# Side-chain chemistry at an antibody interface with an archaeal PUA domain

The site on this archaeal PUA domain protein posed a problem of mixed chemistry. Its helices and loops placed lysine and arginine beside aromatic rings, a methionine and exposed backbone, so a binder had to accommodate charge, nonpolar surface and hydrogen-bonding groups close together.

Target sequence: MRVVVADEAVPFVRDGRSAFAKHVVAVDDAIRPFDEVLIVDRFDNLIGTGKALLSACEITSFMRGVAVDVRSGTGGN

Starting antibody Fv: VH: QVQLVESGGGVVQPGRSLRLSCAASGFTISLYDMHWVRQTPDRGLEWVAIIIDFTGKTFYADSVKGRFTISRDNYKNTLYLQMNSLRAEDTAVYFCARGPDIYSNYYPMGYWGQGTLVTVSS VL: DIQMTQSPSTLSASVGDRVTITCRASQSISNDLAWYQQKPGKAPKLLIYKASTLQTGVPSRFSGSGSGTEFTLTISGLQPDDFVTYYCLQENNGLTFGQGTKVEIK

In silico complex, binder last:
């Protein structure tokens, strides 16, 4: 299951920083809290992995909060 | 130093439109969440709208959804509120406020303008 | 919508008093609560965020506590400038202000 972040958030996620709900631009509808997710850019390139902290509905609706607790970023590649 | 200056308030008839401006200085508005908040003596403070930092996502209070549009011009470093189909209950002092930057996940509105008065009456 | 109920609406006190102001949320908001002070004719000023974190430059006589549904602002040793209006703000889901508490000199 995928979480897509805005281009400007990509470097933060690659460095292993958590993805904020406000910076998510698309999300798979089936995501629930504690699901393992892939974090991707708008071109579907993998930029990190982690654990969802919010449901897909919450990620889309919330102005604040951590969407994904990033476990691993892909670095500068 | 951070400064926010609202303008564009005035007296308008119901059903008309008005556009508010908030000129920002001392910081780049696209790096922060920016808000409009309004206040009346009888209803107190009411959050109106937010535009998110670089994503530009917008959210609105239910009371204004579909009638008001928050926007910004990053070149002019200016925030806007387009208010359409104005009603008497929209009468208020309108503040712009700066929320958190791109590195923050909280919504403390730490810097506010001094407000601009909008009066909707016939 | 999360409703915020602030009490009391008006509070009378003397310089030097310790006072408390309460906000209750209609559902749990974790610690996502801020306190604002507003002087007449001025914009609100942030005092406390995340329920208990003091904003930079705010005097230590202000303190906040609570989590979940009940929150308090405490002012220990009221000063003349503190006789103004205070608002809470929930930041958990949407943004909702309490209706305010006016602190008046007795």
């Amino acid at each position: 299951m995928r979480v897509v972040v805005a281009d400007e958030a990509v470097p933060f996620v690659r460095d292993g920083r958590s993805a904020f709900a406000k910076h998510v631009v698309a999300v798979d509808d089936a995501i629930r809290p504690f699901d393992e997710v892939l974090i991707v850019d708008r071109f579907d390139n993998l930029i990190g992995t982690g654990k969802a902290l919010l449901s897909a509905c919450e990620i889309t609706s919330f102005m604040r909060g951590v969407a994904v607790d990033v476990r691993s970023g892909t670095g500068g590649n | 130093q951070v400064q926010l200056v609202e303008s564009g308030g005035g007296v308008v008839q119901p059903g008309r439109s008005l556009r508010l401006s908030c000129a920002a200085s001392g910081f780049t508005i696209s790096l922060y969440d920016m808000h409009w908040v309004r206040q009346t003596p009888d209803r107190g403070l009411e959050w109106v709208a937010i535009i998110i930092d670089f994503t530009g996502k917008t959210f609105y209070a239910d009371s204004v959804k579909g009638r008001f549009t928050i926007s910004r011009d990053n070149y002019k470093n200016t925030l806007y509120l387009q208010m359409n189909s104005l009603r008497a209950e929209d009468t208020a002092v309108y503040f712009c406020a700066r929320g958190p930057d791109i590195y923050s996940n909280y919504y403390p509105m730490g810097y506010w303008g001094q407000g601009t008065l909008v009066t909707v009456s016939s | 919508d999360i409703q915020m109920t602030q009490s009391p609406s008006t509070l009378s006190a003397s310089v030097g008093d310790r006072v408390t102001i309460t906000c209750r949320a209609s559902q749990s908001i974790s610690n996502d609560l801020a306190w604002y002070q507003q002087k007449p004719g001025k914009a609100p000023k942030l005092l406390i965020y995340k329920a208990s974190t003091l904003q930079t430059g705010v005097p230590s006589r202000f303190s906040g506590s609570g989590s979940g549904t009940e929150f308090t602002l405490t002012i220990s040793g009221l000063q003349p400038d503190d006789f103004v209006t205070y608002y809470c703000l929930q930041e958990n889901n949407g943004l909702t202000f309490g209706q305010g508490t006016k602190v008046e000199i007795k």

All structures were computer models, and their effects on binding were estimated by scoring them, with nothing measured. Numbering runs sequentially along each chain. Antibody residues are labelled heavy or light, and residues without a chain label belong to the target.

At the start, heavy D33 and heavy D53 formed salt bridges with K22, and light D32 formed one with R64. Heavy F59 and light L95 lay against M63, while CDR-H3 reached F12 and F20. Each mutant was built on, and compared with, the current lead, the best design up to that point.

## The surroundings of K22 and R64

Heavy I52T + heavy Y107F left predicted binding essentially unchanged, and the starting design remained the current lead. In CDR-H2, threonine rested against K22 as isoleucine had. Neither ring at heavy 107, in CDR-H3, made lasting contact with the target, and a new salt bridge from light E91 to R64 brought no evident gain.

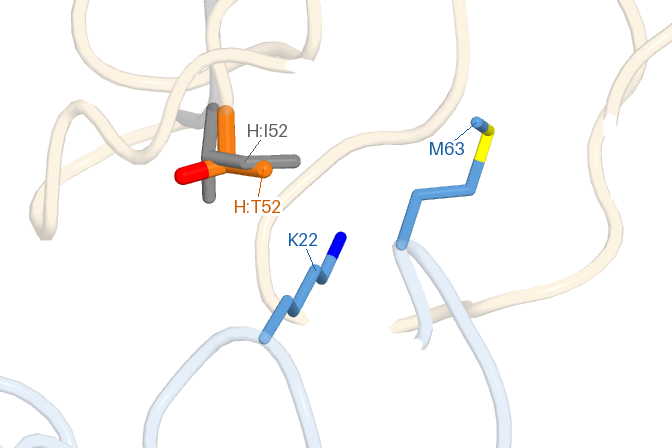
Heavy I52T near K22 and M63, with the old side chain gray, the new one orange and target residues blue, as in all close-ups. The close-ups each come from a single predicted structure, whose polar contacts are dashed; the text follows the consensus of the predictions, so the two can differ.

Heavy Y107A + light D32S improved predicted binding and became the current lead. Heavy 107 still stood clear of the target. In CDR-L1, serine gave up the salt bridge and only grazed R64, while the backbone of light E91 gained a hydrogen bond to that arginine. The bridge thus seemed dispensable, perhaps because burying a carboxylate cost more than pairing it repaid.

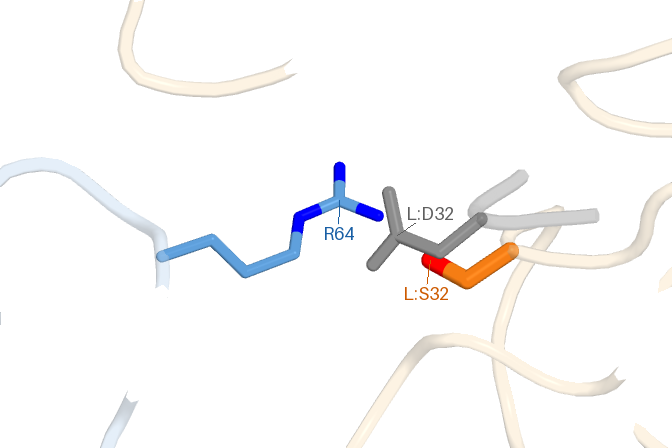
Light D32S beside R64.

Heavy D53S + heavy A107F scored far above the current lead and replaced it. Serine in CDR-H2 kept the hydrogen bond to H23 but dropped the salt bridge to K22. Phenylalanine now nestled against K22, M63 and R64, whose long side chains offer nonpolar surface to a ring, and heavy Y103 gained contact with A9 and R17. The same phenylalanine had made no steady contact while heavy D53 and light D32 were present, so its fit probably depended on its surroundings.

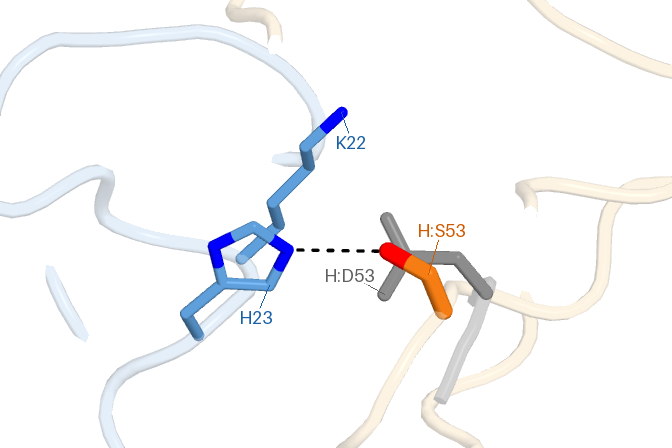
Heavy D53S with K22 and H23.

For heavy L31F + heavy F107Y, predicted affinity was lower. Leucine in CDR-H1 had brushed E8, whereas phenylalanine made no lasting contact. Tyrosine kept the ring contacts at heavy 107 and added a hydrogen bond to the M63 backbone, but light N92 lost one to R64. The extra hydroxyl may have disturbed a snug fit.

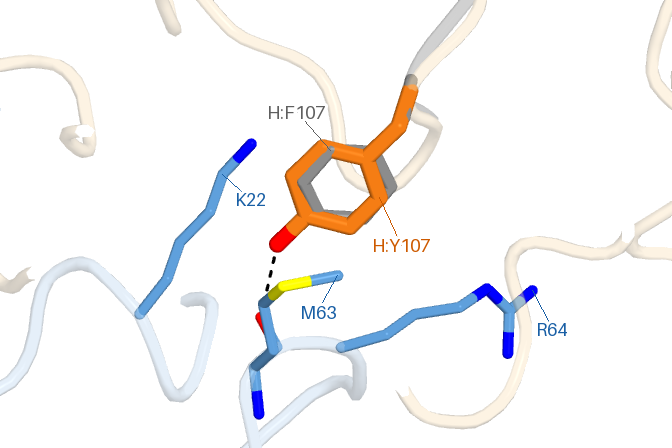
Heavy F107Y among K22, M63 and R64.

Heavy G110A + light S32D greatly reduced predicted binding. Light S32, by then hydrogen-bonded to R64, gave way to the original salt bridge, and light N92 lost its bond to the same arginine. This again argued against aspartate there, although the alanine, away from the target, could have strained CDR-H3 where glycine had allowed flexibility.

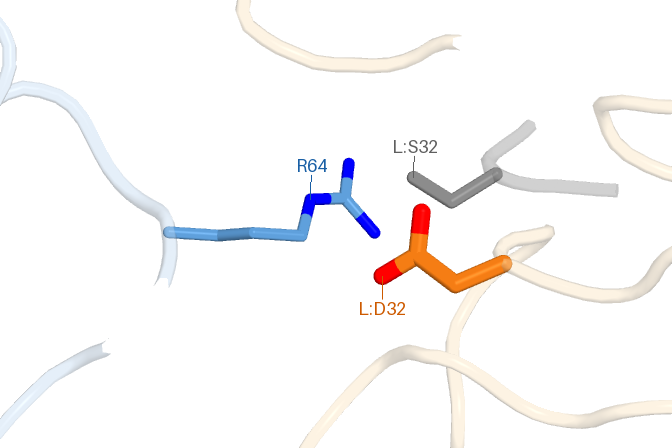
Light S32D next to R64.

## The A9, F12 and H23 surface

Heavy S53D + heavy Y103Q scored far below the current lead. Aspartate restored the salt bridge to K22. In CDR-H3, tyrosine had lain against A9, F12, R17, F20 and H23, with hydrogen bonds from its backbone to R17 and to the backbone of S18; glutamine retained only F12. Heavy F54 also left A9 and H23. The recovered charge pair apparently could not offset so much lost packing.

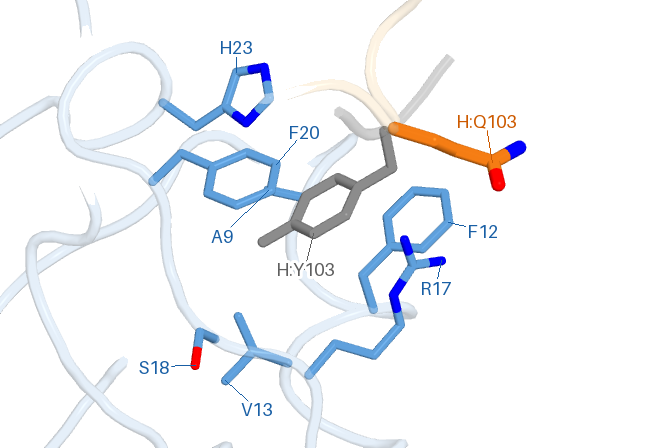
Heavy Y103Q with A9, F12, R17, S18, F20 and H23.

Predicted affinity was much lower with heavy F54Y + heavy F107L. Tyrosine in CDR-H2 kept E8 and H23 but lost A9, while leucine kept M63 and R64 but no longer reached K22. Both swaps thinned the nonpolar contact, and either could have been responsible.

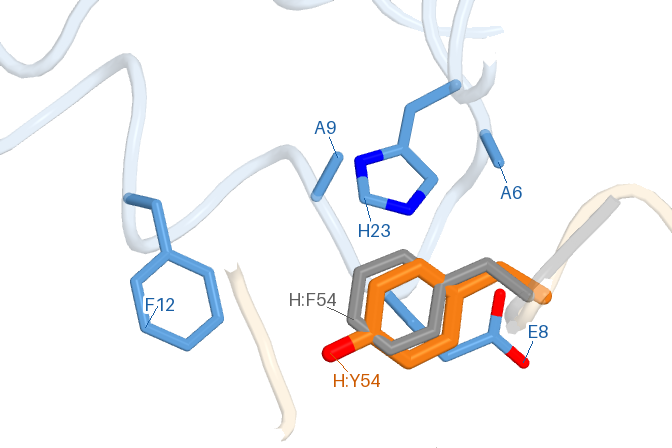
Heavy F54Y near E8, A9 and H23.

With heavy Y103F + heavy F107V, predicted binding was sharply reduced. The model could not place this mutant reliably, so no contacts were available to explain the result. One swap removed a hydroxyl, and the other shortened the side chain that had spanned K22, M63 and R64.

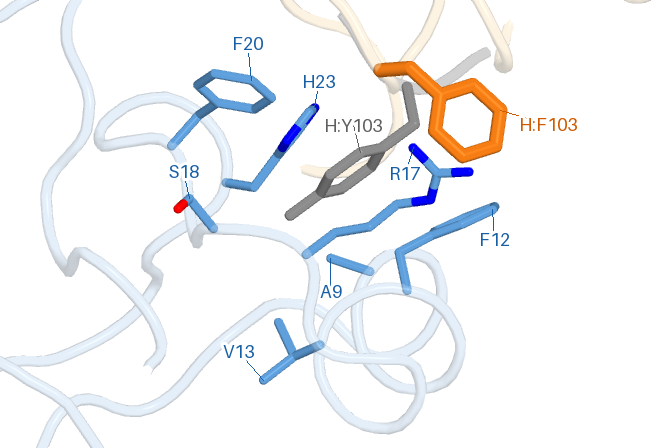
Heavy Y103F with A9, F12, R17, S18, F20 and H23.

## The M63 and R64 loop and its flanks

Light S32T + light G94L raised predicted affinity, and this mutant became the current lead. Threonine, with its extra methyl group, lay against R64 in place of serine's hydrogen bond. Leucine in CDR-L3 only skimmed M63, as glycine had. Nonpolar contact with the arginine may have helped, as may a stiffer CDR-L3, but the swaps were not tested apart.

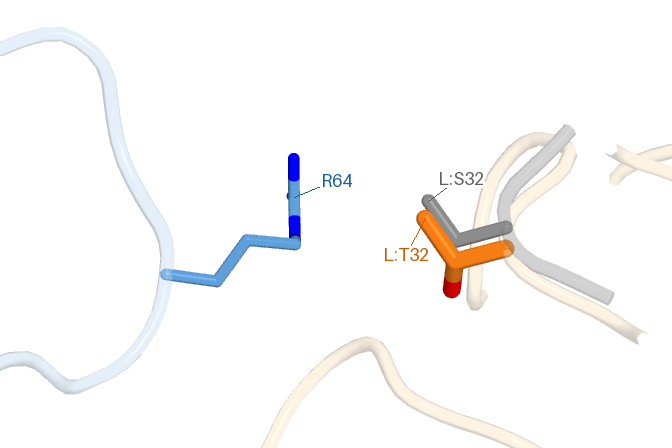
Light S32T beside R64.

Heavy K57W + light L95W scored far below the current lead and yielded no trustworthy complex. Lysine in CDR-H2 had hydrogen-bonded to the backbone of A21 and V24 and touched K22, while leucine in CDR-L3 had rested on M63. Tryptophan could not reproduce lysine's flexible reach and may have been too bulky at either position.

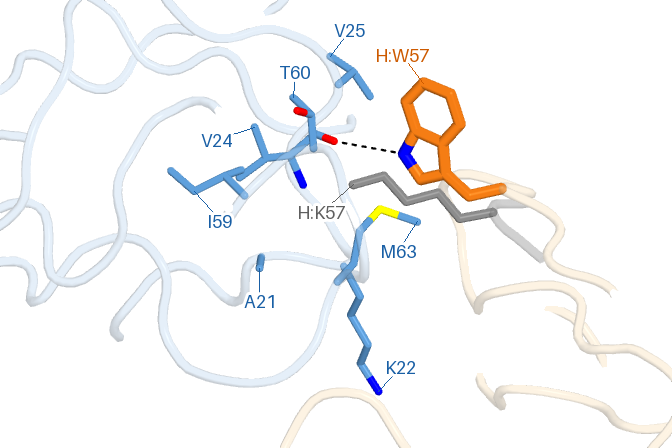
Heavy K57W near A21, K22, V24 and M63.

Light E91R + light N92W caused a large reduction in predicted binding. Both CDR-L3 residues had been marginal contacts. Arginine now met M63 and R64 and hydrogen-bonded to the M63 backbone, and tryptophan leaned on R64. However, heavy K57 lost K22 and heavy F59 lost F62. The added bulk may have shifted the heavy chain, and a positive charge beside R64 was probably unfavorable.

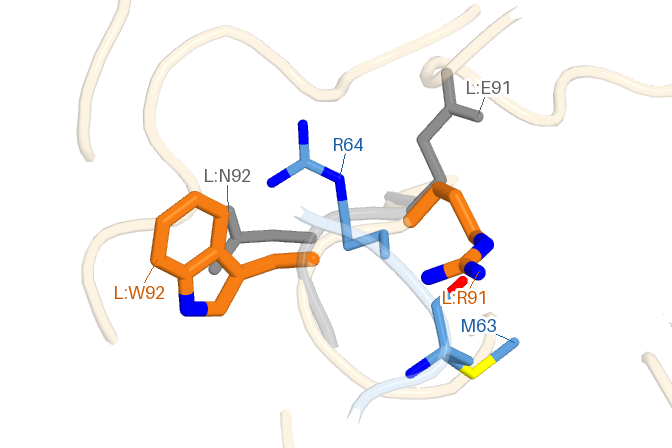
Light E91R + light N92W with M63 and R64.

## The heavy-chain loops and neighboring CDR-L3

Heavy I52L + heavy Y103D gave a much lower predicted affinity. Leucine preserved the contact with K22. Aspartate touched F12 and formed a salt bridge with R17, but abandoned tyrosine's contacts with A9, S18, F20 and H23. Heavy S53 and heavy F54 also lost H23. As with glutamine, a small polar group seemed a poor substitute for the ring.

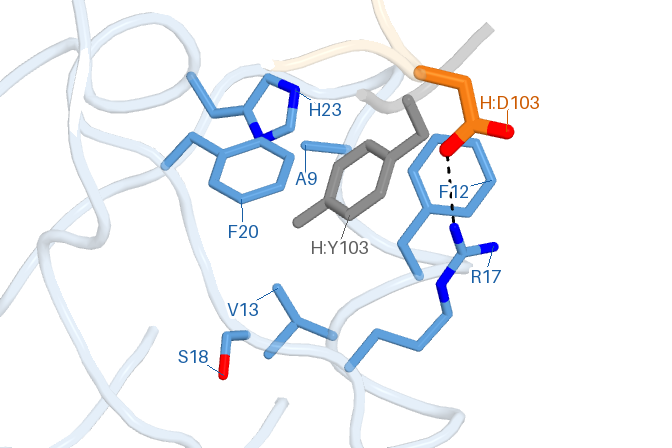
Heavy Y103D with A9, F12, R17, S18, F20 and H23.

Heavy I52T + heavy F107Y scored below the current lead. Threonine again kept K22, while tyrosine bonded to the M63 backbone and lost its contact with K22. Since heavy I52T had earlier been part of a neutral pair, and both mutants carrying heavy F107Y fell behind, the hydroxyl was the likelier cause.

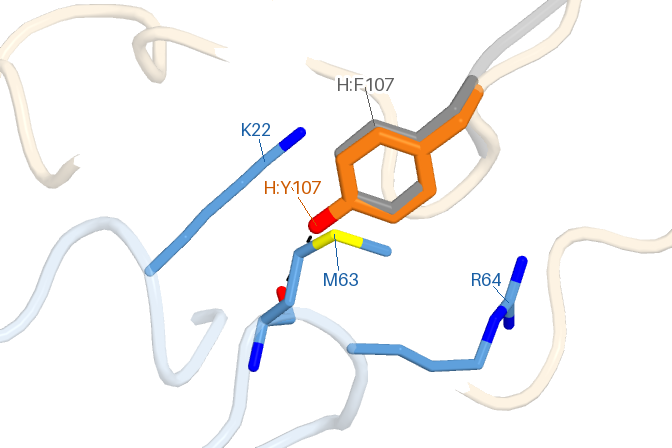
Heavy F107Y against K22, M63 and R64.

Predicted binding was greatly reduced by heavy F107R + light N92T, for which the docked position was too uncertain to interpret. Light N92 had made only slight contact with R64. Arginine at heavy 107 would have brought a positive charge close to K22 and R64, making repulsion a plausible reason.

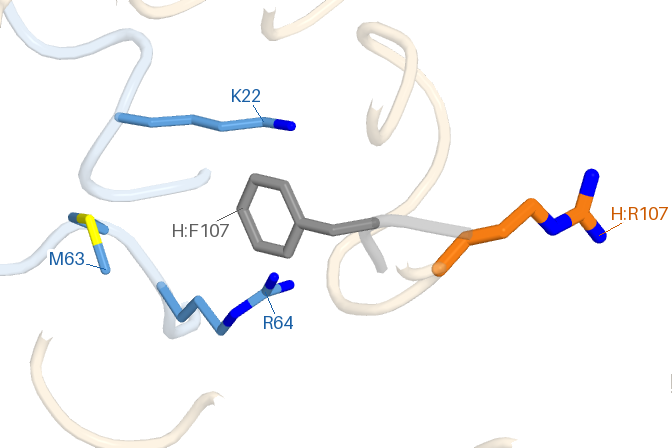
Heavy F107R near K22, M63 and R64.

Light E91Q + light L94I also scored far below the current lead. Glutamine lost a faint contact with M63 and still grazed R64, and isoleucine stayed as peripheral to M63 as leucine. These small local changes did not explain the drop. Farther away, heavy I102 gained A9 and H23 as heavy F54 lost them, suggesting a shift across the interface.

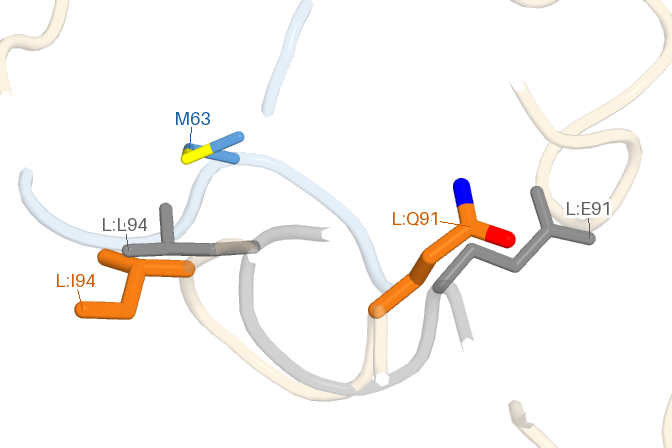
Light E91Q + light L94I beside M63.

Heavy F54I + heavy N105F lowered predicted affinity steeply. Isoleucine kept E8 but lost A9 and H23. In CDR-H3, phenylalanine added R64 and V66 to asparagine's contacts with F20 and G65, but could not hydrogen-bond to the G65 backbone. Heavy S53 and heavy T55 lost their hydrogen bonds too, so the broader packing apparently came at the expense of polar anchoring.

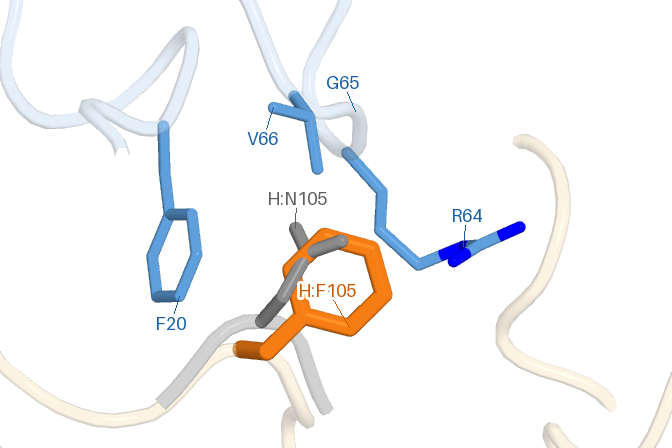
Heavy N105F with F20, R64, G65 and V66.

Heavy Y103D + light L94K left predicted binding much reduced. Aspartate again paired with R17 and touched F12 while surrendering tyrosine's wider contacts, and heavy F54 lost A9. Lysine, like leucine, hardly reached M63. The repeated loss pointed to heavy 103, though the added positive charge may have contributed.

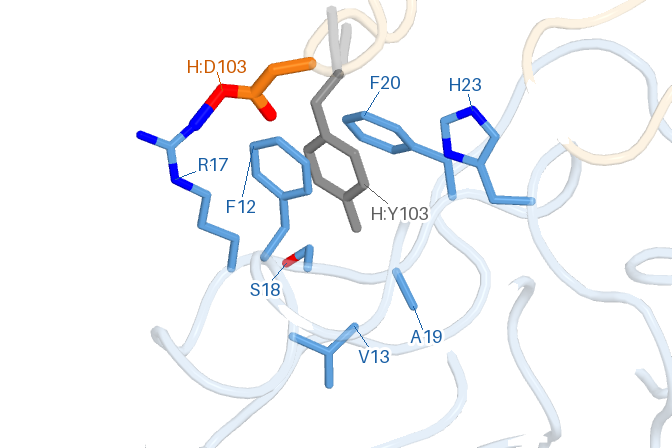
Heavy Y103D with F12, R17, S18, F20 and H23.

## What the target asked of a binder

The best design carried heavy D53S + heavy Y107F + light D32T + light G94L. It scored far above the start, and its interface was modelled with confidence.

Final Fv: VH: QVQLVESGGGVVQPGRSLRLSCAASGFTISLYDMHWVRQTPDRGLEWVAIIISFTGKTFYADSVKGRFTISRDNYKNTLYLQMNSLRAEDTAVYFCARGPDIYSNYFPMGYWGQGTLVTVSS VL: DIQMTQSPSTLSASVGDRVTITCRASQSISNTLAWYQQKPGKAPKLLIYKASTLQTGVPSRFSGSGSGTEFTLTISGLQPDDFVTYYCLQENNLLTFGQGTKVEIK

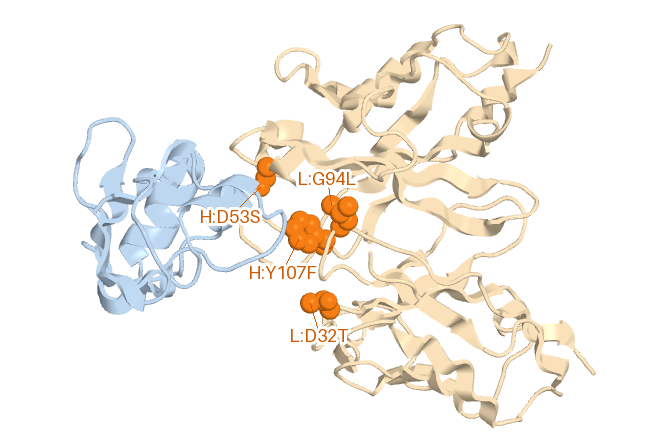
The final complex, with the target pale blue, the binder pale orange and side chains that differ from the start as orange spheres.

The predictions favored aromatic side chains at the core: tyrosine at heavy 103 across A9, F12, R17, F20 and H23, phenylalanine at heavy 107 against K22, M63 and R64, and phenylalanine at heavy 54 over E8, A9 and H23. Small, neutral hydroxyl residues were preferred nearby, serine at heavy 53 and threonine at light 32, the latter together with leucine at light 94. Because the swaps came in pairs, these individual preferences remained inferences.

The best-scoring design also kept the backbone hydrogen bonds made by heavy T55, heavy K57, heavy S104 and heavy N105, the nonpolar cover of M63 by heavy F59 and light L95, and the salt bridge from heavy D33 to K22, which was never varied.

The predictions disfavored mutants that put aspartate at heavy 53, heavy 103 or light 32 despite the salt bridges it formed, as well as those with new positive charge near R64, tryptophan around the M63 loop, or a smaller or more polar replacement for heavy F107.